The target was 8-oxo-dGTP diphosphatase from Gammaproteobacteria.

Target sequence: MLEVSKAIIYHRNDYLLQLRDHTPGIVYAGVWSFFGGAIEAGETPWQALQRELTEELEWQPDTGVYLYDWVNPEHPCRIHFFTVPFTGERSALVLHEGQDLGWFNLDEVAHHSQMAPHVMQHLKCAHNHLSDSEISLTADVSLR

Starting binder, a 63-residue minibinder: SPEQRRYLRLLQAEARYQIQRIREVYANRGQDPELRARLLRRYYRKLGRALVAIAEAREEMAR

Predicted structure:
């Protein structure tokens, strides 16, 4: 089974997605999906993700939090998802793969007709996880 | 099996995609040499992985 890392890149209330090339037969051709790629020999899931983001966007993420792994029901791959906070300027991103990049809030994703399957599912999980982490951090500070 | 044939077709499409990307880099004569080298390194790596996966899938189907 193919092993893949994907980043749920967030900035404020927006998530960064990639519009895939229209090449017939590739996974999710011509629809919006997450940045990332295959884990190569000797890499951890995070190392693969850092390599892919640097290569695809010319952006080196500082940190990322492992969310879960997920087996795609439509394609023979296991996907390791990370939440990745975006740092820097959105305009500094340089796209090297795919047709376009875009920033979407959850409402925009929910009503978009060209989203890959399961994108909203994973974004909701990431959103809930990030909200819970912020509550936990606030509680810790309050108790000090 | 039908699932194995679908997987094989996906791998073949990925290989063709990487070949197309490589041809596009060679067609871009004005591109920065450093960027060109990075893109070629990436695309050839992805192509090689796809070709190995195709060979493995064909052996599994031959059982």
């Amino acid at each position: 089974m193919l092993e893949v890392s994907k980043a749920i890149i967030y900035h404020r209330n927006d998530y960064l997605l990639q519009l895939r090339d229209h090449t017939p037969g590739i996974v999710y051709a011509g629809v919006w999906s997450f940045f990332g790629g295959a884990i190569e020999a000797g890499e951890t899931p995070w190392q693969a993700l850092q390599r892919e983001l640097t290569e695809e966007l010319e952006w080196q993420p500082d940190t990322g939090v492992y969310l879960y792994d997920w087996v795609n029901p439509e394609h023979p791959c296991r996907i390791h998802f990370f939440t990745v906070p975006f740092t820097g300027e959105r305009s500094a991103l340089v796209l090297h793969e795919g047709q376009d990049l875009g920033w979407f809030n959850l409402d925009e994703v929910a009503h978009h007709s060209q989203m890959a399957p399961h994108v909203m599912q994973h974004l909701k999980c990431a959103h809930n996880h990030l909200s819970d982490s912020e509550i936990s951090l606030t509680a810790d500070v309050s108790l000090r | 099996s039908p699932e194995q044939r679908r997987y094989l077709r996906l791998l073949q499409a990925e290989a063709r995609y990487q070949i197309q990307r490589i041809r596009e880099v060679y067609a871009n004569r004005g591109q920065d040499p450093e960027l060109r080298a990075r893109l070629l390194r990436r695309y050839y790596r992805k192509l090689g992985r796809a070709l190995v996966a195709i060979a493995e899938a064909r052996e599994e189907m031959a059982r």

All structures were predicted, and every binding outcome was computed from them rather than measured.

The first step changed the binder's leucine 10 to asparagine, glutamate 14 to tryptophan and arginine 21 to threonine, and the variant was predicted to bind far worse than its parent, the starting design. On the binder's first helix, Leu10 and Glu14 had only grazed the target, while Arg21 had rested against target Glu97. The variant could not be placed reliably, so the cause remained unclear.

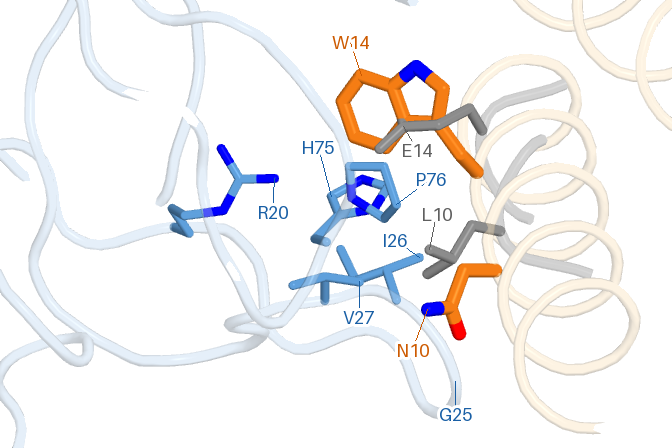
Leucine 10 to asparagine and glutamate 14 to tryptophan near target Gly25, Ile26 and Pro76, with old side chains gray, new ones orange and target residues blue. Each close-up shows one of several predicted models, with close polar atoms joined by dashes; some don't hold up in repeat predictions, and the text doesn't count them.

Tyrosine 17 to glutamine and arginine 42 to glutamate came next, and the predicted consequence was a loss of binding. Binder Tyr17 had hydrogen-bonded to target Asp21 and lain against Thr23 and Ile26. Arg42, on the second helix, had formed salt bridges with target Glu52, Glu55, Glu56 and Glu97. No dependable complex emerged, plausibly because a glutamate would be repelled by that acidic cluster.

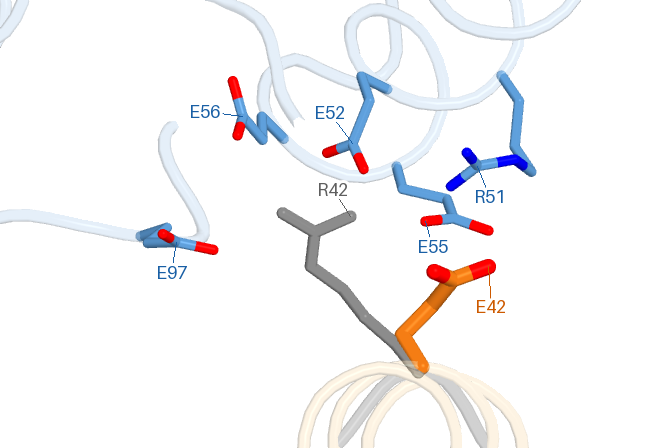
Arginine 42 to glutamate, laid onto the parent's pose, among target Glu52, Glu55, Glu56 and Glu97.

Compared with the parent, a binder carrying arginine 6 to lysine, leucine 10 to methionine and arginine 45 to leucine showed lower predicted affinity. Binder Arg6 had hydrogen-bonded to the backbone of target Glu74, and Arg45 had paired with target Glu40 and Glu55, which leucine cannot do. The variant's position was too uncertain to show which substitution mattered.

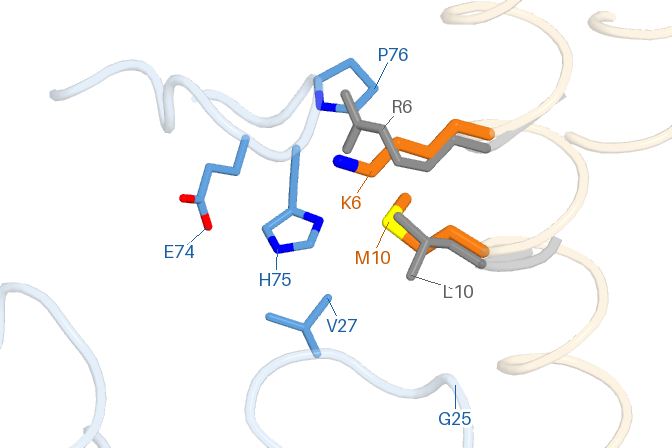
Leucine 10 to methionine and arginine 6 to lysine beside target Glu74, His75 and Pro76.

With arginine 5 to glutamate, tyrosine 43 to phenylalanine and arginine 49 to asparagine, predicted binding was far better, and this variant became the parent. The substituted residues themselves explained little: position 5 stayed clear of the target, Phe43 brushed target Glu97 instead of His96, and Asn49 gave up the salt bridge to target Glu40. Elsewhere, binder Tyr17 gained packing and a hydrogen bond with target Glu97, and binder Gln20 bonded to target Thr23, although Arg6 lost its backbone bond. The binder may have settled into a better fit.

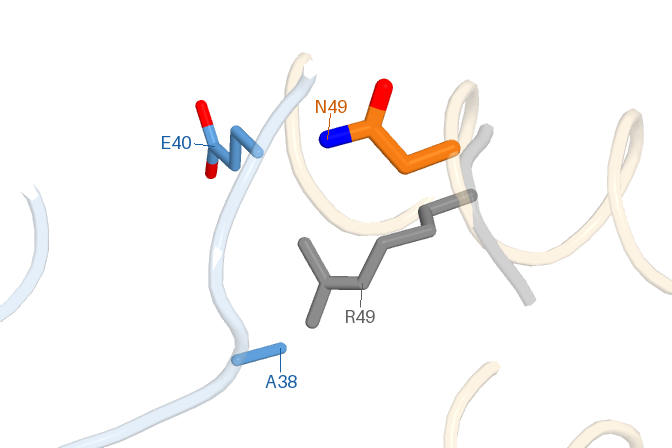
Arginine 49 to asparagine next to target Ala38 and Glu40.

The variant with leucine 39 to tyrosine and alanine 53 to arginine was modelled as a stronger binder and was carried forward. Tyr39 kept leucine's packing on target His96 and added a hydrogen bond to it. Arg53 reached where alanine could not, lying on target Leu2 and bonding to the backbone of Ile39. Both plausibly helped. Binder Arg21 also shifted from target Asp21 to Glu97 and the His96 backbone, while binder Tyr17 lost its hydrogen bond to Glu97.

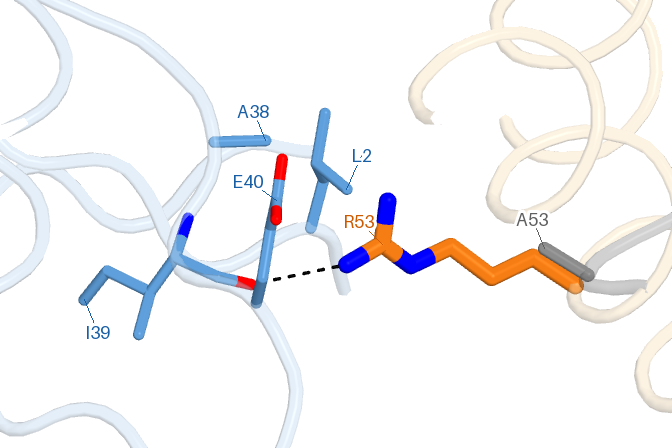
Alanine 53 to arginine with target Leu2, Ala38, Ile39 and Glu40.

The complex bearing glutamate 14 to lysine, arginine 38 to asparagine and arginine 45 to tyrosine was predicted to be far looser than the parent's, and had no trustworthy geometry. Binder Arg38 had paired with target Glu58, and Arg45 with target Glu40 and Glu55. Removing both charges from a helix facing acidic residues was a plausible cause, though Lys14 may have contributed.

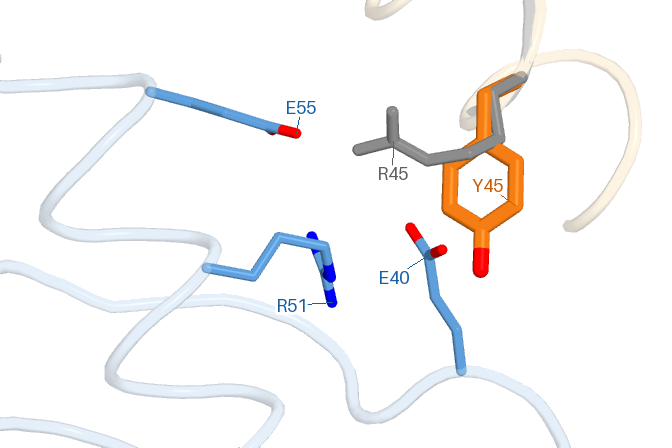
Arginine 45 to tyrosine, laid onto the parent's pose, near target Glu40, Arg51 and Glu55.

When glutamine 20 to methionine, lysine 46 to alanine and arginine 53 to tyrosine were made together, the binder was expected to bind far worse. Met20 packed on target Thr23, and Tyr53 kept the contact with target Leu2 but not the bond to the Ile39 backbone. Ala46 lost lysine's salt bridges to target Glu40 and Glu52. Binder Tyr7 and Leu10 also came away from target Met1 and Pro76, respectively, so the disturbance spread to the first helix.

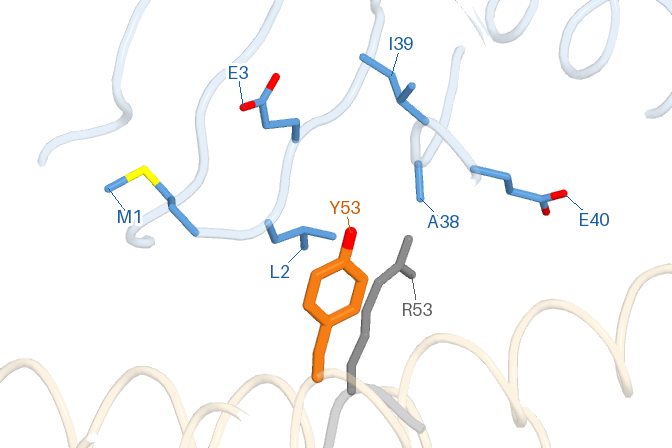
Arginine 53 to tyrosine beside target Leu2, Ile39 and Glu40.

Glutamate 3 to methionine, arginine 6 to alanine and glutamate 14 to methionine brought a predicted gain in binding, making this the new parent. Met3 packed on target Pro76, where glutamate had made no lasting contact. Met14 packed on target Leu2, as binder Leu10 now did too. Ala6 gave up the bond to the backbone of target Glu74. Flexible, nonpolar side chains probably suited this leucine and proline surface better than carboxylates, which are costly to bury.

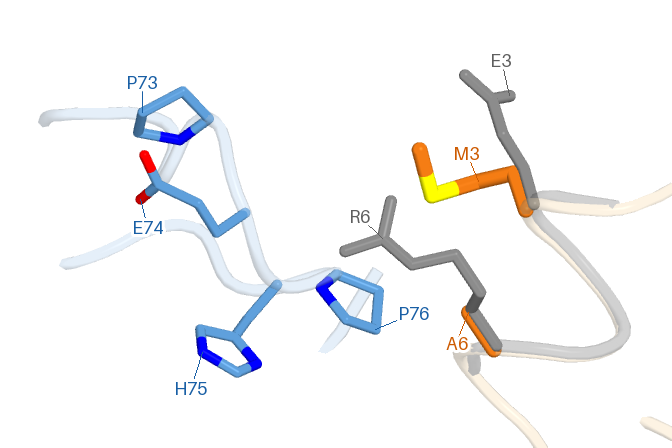
Arginine 6 to alanine and glutamate 3 to methionine near target Glu74 and Pro76.

Against this parent, alanine 6 to arginine, glutamine 20 to methionine and arginine 53 to methionine left predicted affinity about the same, and were not kept. Arg6 regained the bond to target Glu74. Met20 and Met53 packed on target Thr23 and Leu2 without their predecessors' hydrogen bonds. Unless gains and losses cancelled, those bonds were dispensable, which cast suspicion on Ala46 or the rigid Tyr53 in the earlier step that also contained Met20.

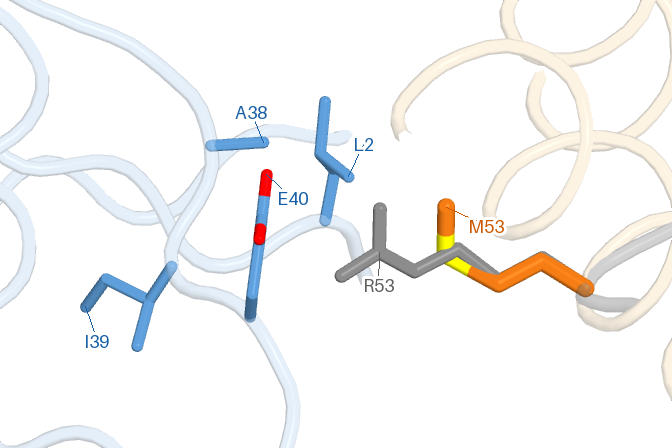
Arginine 53 to methionine with target Leu2, Ile39 and Glu40.

With alanine 13 to threonine and arginine 45 to leucine, binding was predicted to be poorer. Thr13 kept alanine's contact with target Gly25 and added Ile26, but Leu45 no longer reached target Glu40 or Glu55. Binder Asn49 and Arg53 took up contacts with Glu40 as Lys46 let go of it, and binder Tyr17 came off target Glu97. The loss at position 45 was a likely cause, although crowding by threonine could not be excluded.

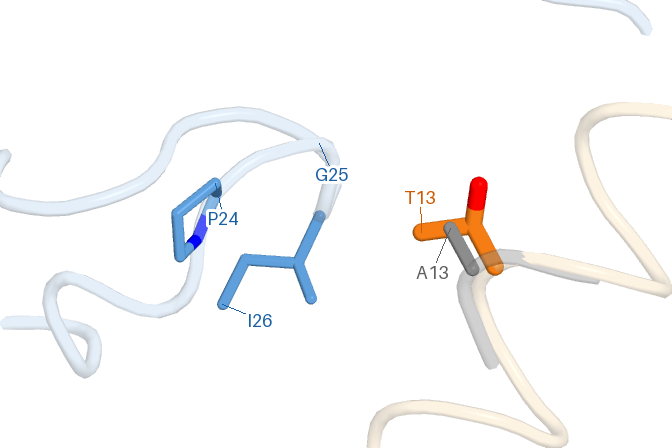
Alanine 13 to threonine against target Pro24, Gly25 and Ile26.

The variant with tyrosine 7 to histidine, arginine 21 to glutamine and arginine 42 to tyrosine appeared a far weaker binder in the model, which found no convincing placement for it. Binder Tyr7 had covered target Met1, Leu2 and Pro76, a patch likely to suit the more polar histidine less well. The other substitutions removed the positive charges facing target Glu97 and its acidic neighbours.

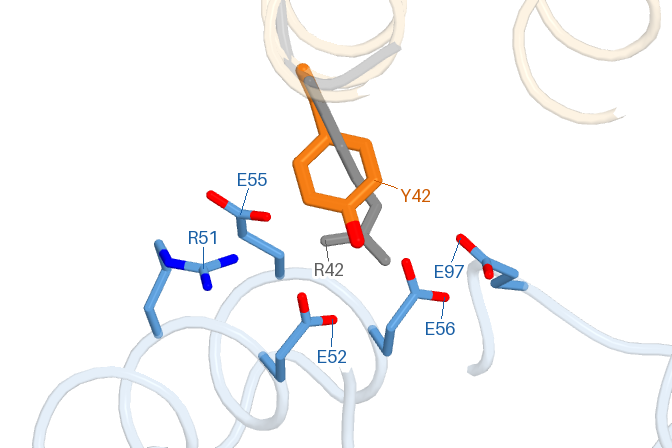
Arginine 42 to tyrosine, laid onto the parent's pose, among target Glu52, Glu55, Glu56 and Glu97.

The complex bearing arginine 21 to lysine and arginine 45 to tryptophan was predicted to be about as tight as the parent's, and the parent was retained. Lys21 paired with target Asp21 instead of engaging His96 and Glu97. Trp45 lost arginine's salt bridges but laid its ring on target Glu40 and Arg51, and binder Arg53 gained a salt bridge to Glu40. Broad packing, and the removal of a like charge beside target Arg51, may have compensated. A charge at position 45 thus seemed not to be essential.

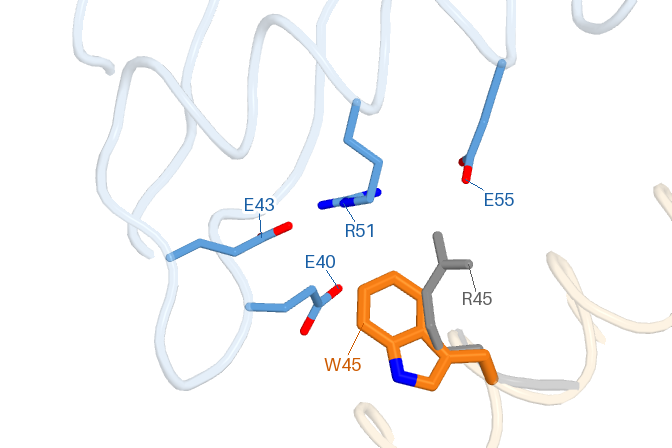
Arginine 45 to tryptophan near target Glu40, Arg51 and Glu55.

With tyrosine 17 to phenylalanine and phenylalanine 43 to leucine, the binder was expected to bind far worse. Phe17 stayed on target Thr23 and Ile26 but lost the hydrogen bond to Asp21 and the packing on Asp21 and Glu97. Leu43 made no stable contact. Along the first helix, binder Ala13, Gln20 and Arg21 also lost interactions, suggesting that the tyrosine hydroxyl helped to seat this stretch, though the effect of Leu43 could not be separated.

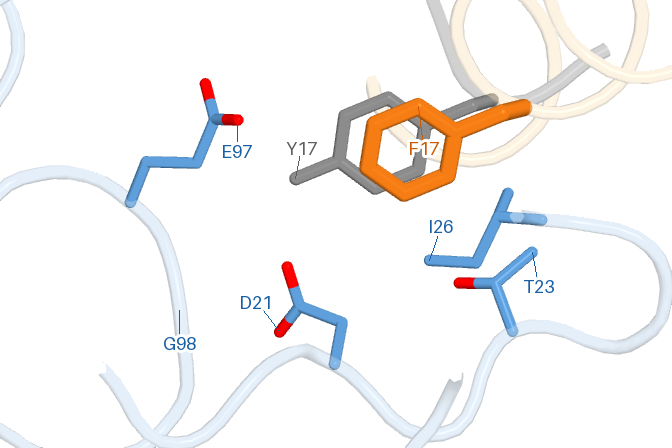
Tyrosine 17 to phenylalanine with target Asp21, Thr23, Ile26 and Glu97.

Tyrosine 7 to aspartate, tyrosine 17 to tryptophan and arginine 42 to methionine led to a large predicted loss, with no reliable bound arrangement. Aspartate brought a charge to the position facing target Leu2 and Pro76, tryptophan put a bulkier ring in place of the one bonded to target Asp21, and methionine offered the target's glutamates no countercharge. Any of these could have been responsible.

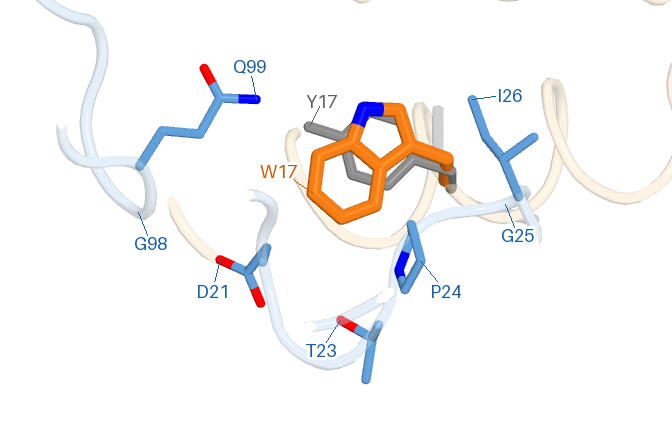
Tyrosine 17 to tryptophan near target Asp21, Thr23 and Ile26.

Relative to the parent, the binder carrying tyrosine 7 to leucine, arginine 38 to tyrosine and tyrosine 39 to serine had lower predicted affinity. Leu7 still touched target Pro76 but no longer Met1 or Leu2. Tyr38 lost the salt bridge to target Glu58, and Ser39, despite its hydroxyl, was apparently too short to reach target His96. Binder Arg42 also parted from target Glu52, and a new pairing of binder Lys46 with target Glu55 did not make up the difference.

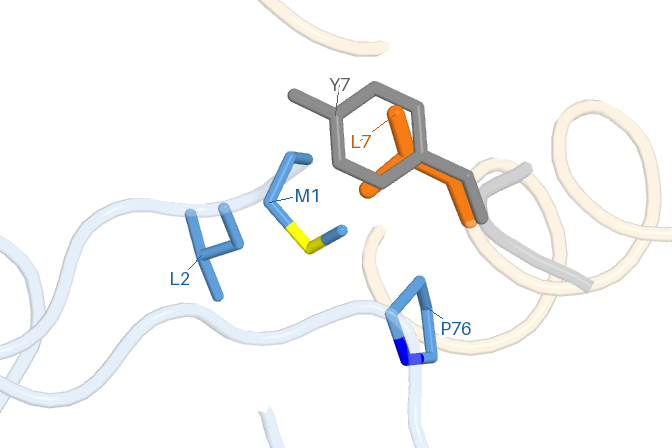
Tyrosine 7 to leucine against target Met1, Leu2 and Pro76.

With alanine 6 to leucine, arginine 42 to tyrosine and lysine 46 to glycine, predicted binding was far poorer and the placement uncertain. Binder Ala6 had only skimmed target Pro76, whereas Arg42 and Lys46 had together served the acidic surface around target Glu52. Losing both charges probably mattered most, and glycine may also have destabilized the helix.

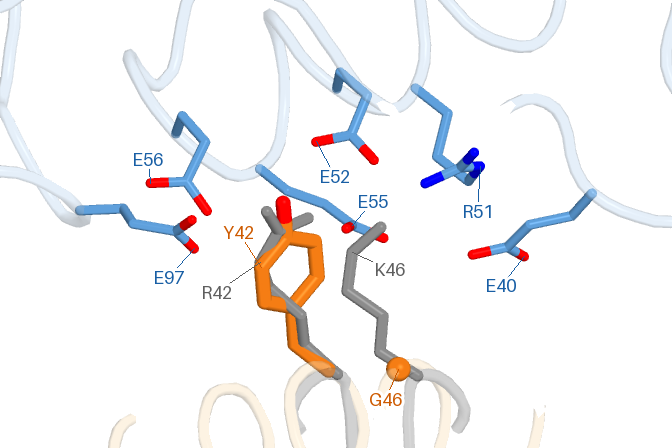
Arginine 42 to tyrosine and lysine 46 to glycine, laid onto the parent's pose, near target Glu40, Glu52, Glu55 and Glu56.

The variant with leucine 35 to threonine and arginine 45 to lysine was modelled as a weaker binder. Thr35 lost only a glancing contact with target His96, and Lys45 reproduced arginine's packing on target Glu40 and its salt bridges to Glu40 and Glu55. The contacts did not account for the decline.

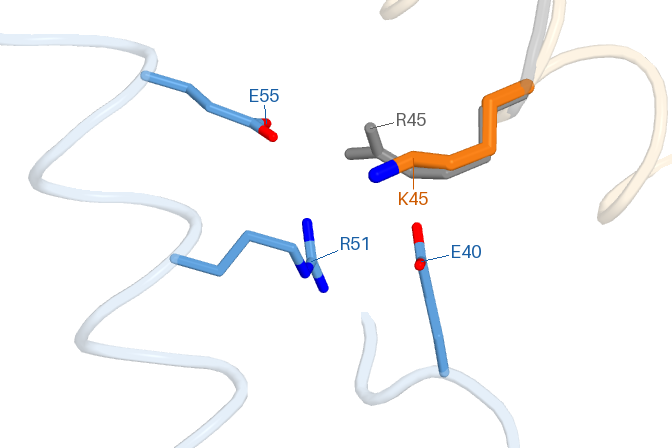
Arginine 45 to lysine with target Glu40, Arg51 and Glu55.

The complex bearing methionine 3 to glutamine and arginine 45 to lysine was predicted to be looser than the parent's. Gln3 dropped the packing on target Pro76, while Lys45 again kept arginine's partners. Since lysine was common to this step and the previous one, and tryptophan had been tolerated, position 45 may have preferred a broad, flat end group on a long side chain. No variant tested this alone.

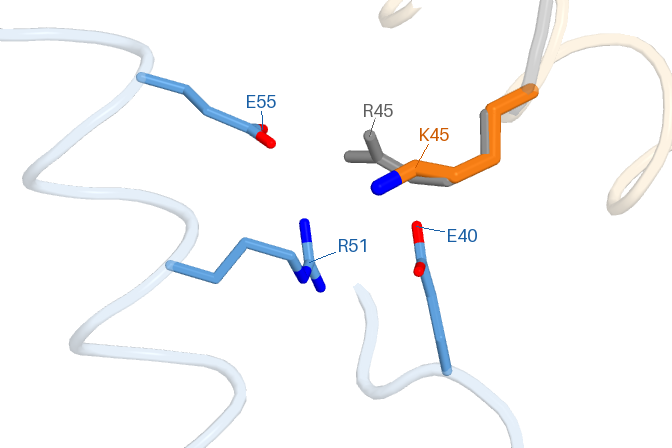
Arginine 45 to lysine, in the variant with Gln3, near target Glu40, Arg51 and Glu55.

With alanine 6 to arginine, tyrosine 17 to phenylalanine and arginine 42 to lysine, the binder was expected to bind worse. Arg6 only grazed target Glu74 and Pro76. Phe17 again lacked the hydrogen bond to target Asp21, and binder Gln20 again lost its bond to target Thr23. Lys42 kept the salt bridge to target Glu97 but not those to Glu52, Glu55 and Glu56, suggesting that its amine could not span the cluster as arginine's guanidinium had.

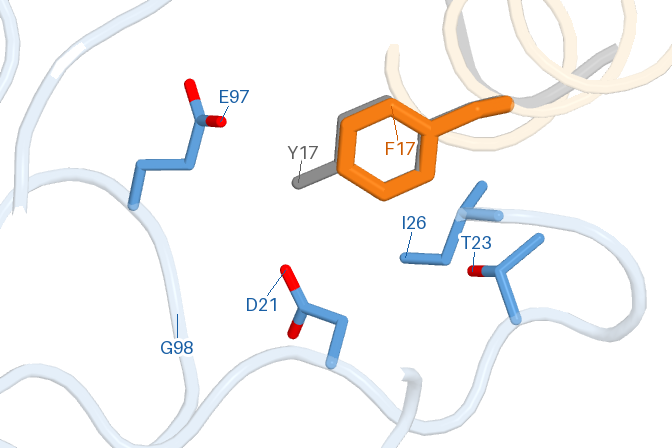
Tyrosine 17 to phenylalanine, in the variant with Arg6 and Lys42, beside target Asp21, Thr23 and Ile26.

The best design was the parent that arose when Met3, Ala6 and Met14 joined the earlier substitutions Glu5, Phe43, Asn49, Tyr39 and Arg53. It had a confidently modelled interface, in which Asn49 hydrogen-bonded to target Glu40, and was predicted to bind far better than the starting design.

Final binder: SPMQEAYLRLLQAMARYQIQRIREVYANRGQDPELRARYLRRFYRKLGNALVRIAEAREEMAR

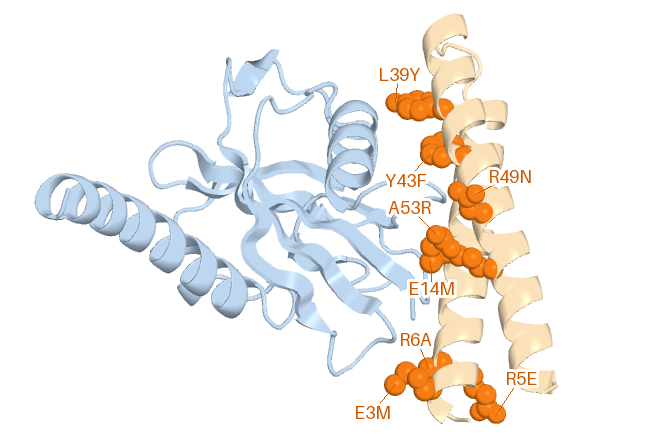
The whole final complex, with the target pale blue, the binder pale orange and side chains that differ from the start as orange spheres.

The predictions favored a binder that matched the target's acidic and nonpolar surfaces separately, although substitutions always came in groups and each position's role remained an inference. Facing the target's glutamates, they favored arginine at binder position 42, supported by Arg38 and Lys46. Position 45 did well with arginine and tolerated tryptophan, while position 21 accepted arginine or lysine. Over target Met1, Leu2 and Pro76, they favored nonpolar bulk from binder Met3, Tyr7, Leu10 and Met14, with a long, flexible arginine or methionine at 53. Tyrosines at binder positions 17 and 39 combined packing with hydrogen bonds to target Asp21 and His96, respectively.

The changes to avoid, on these predictions, were replacing Arg42 even with lysine, removing the Tyr17 hydroxyl, stripping the charge from positions 38 or 46, placing leucine, lysine or tyrosine at 45, and putting smaller or more polar side chains against the nonpolar patch.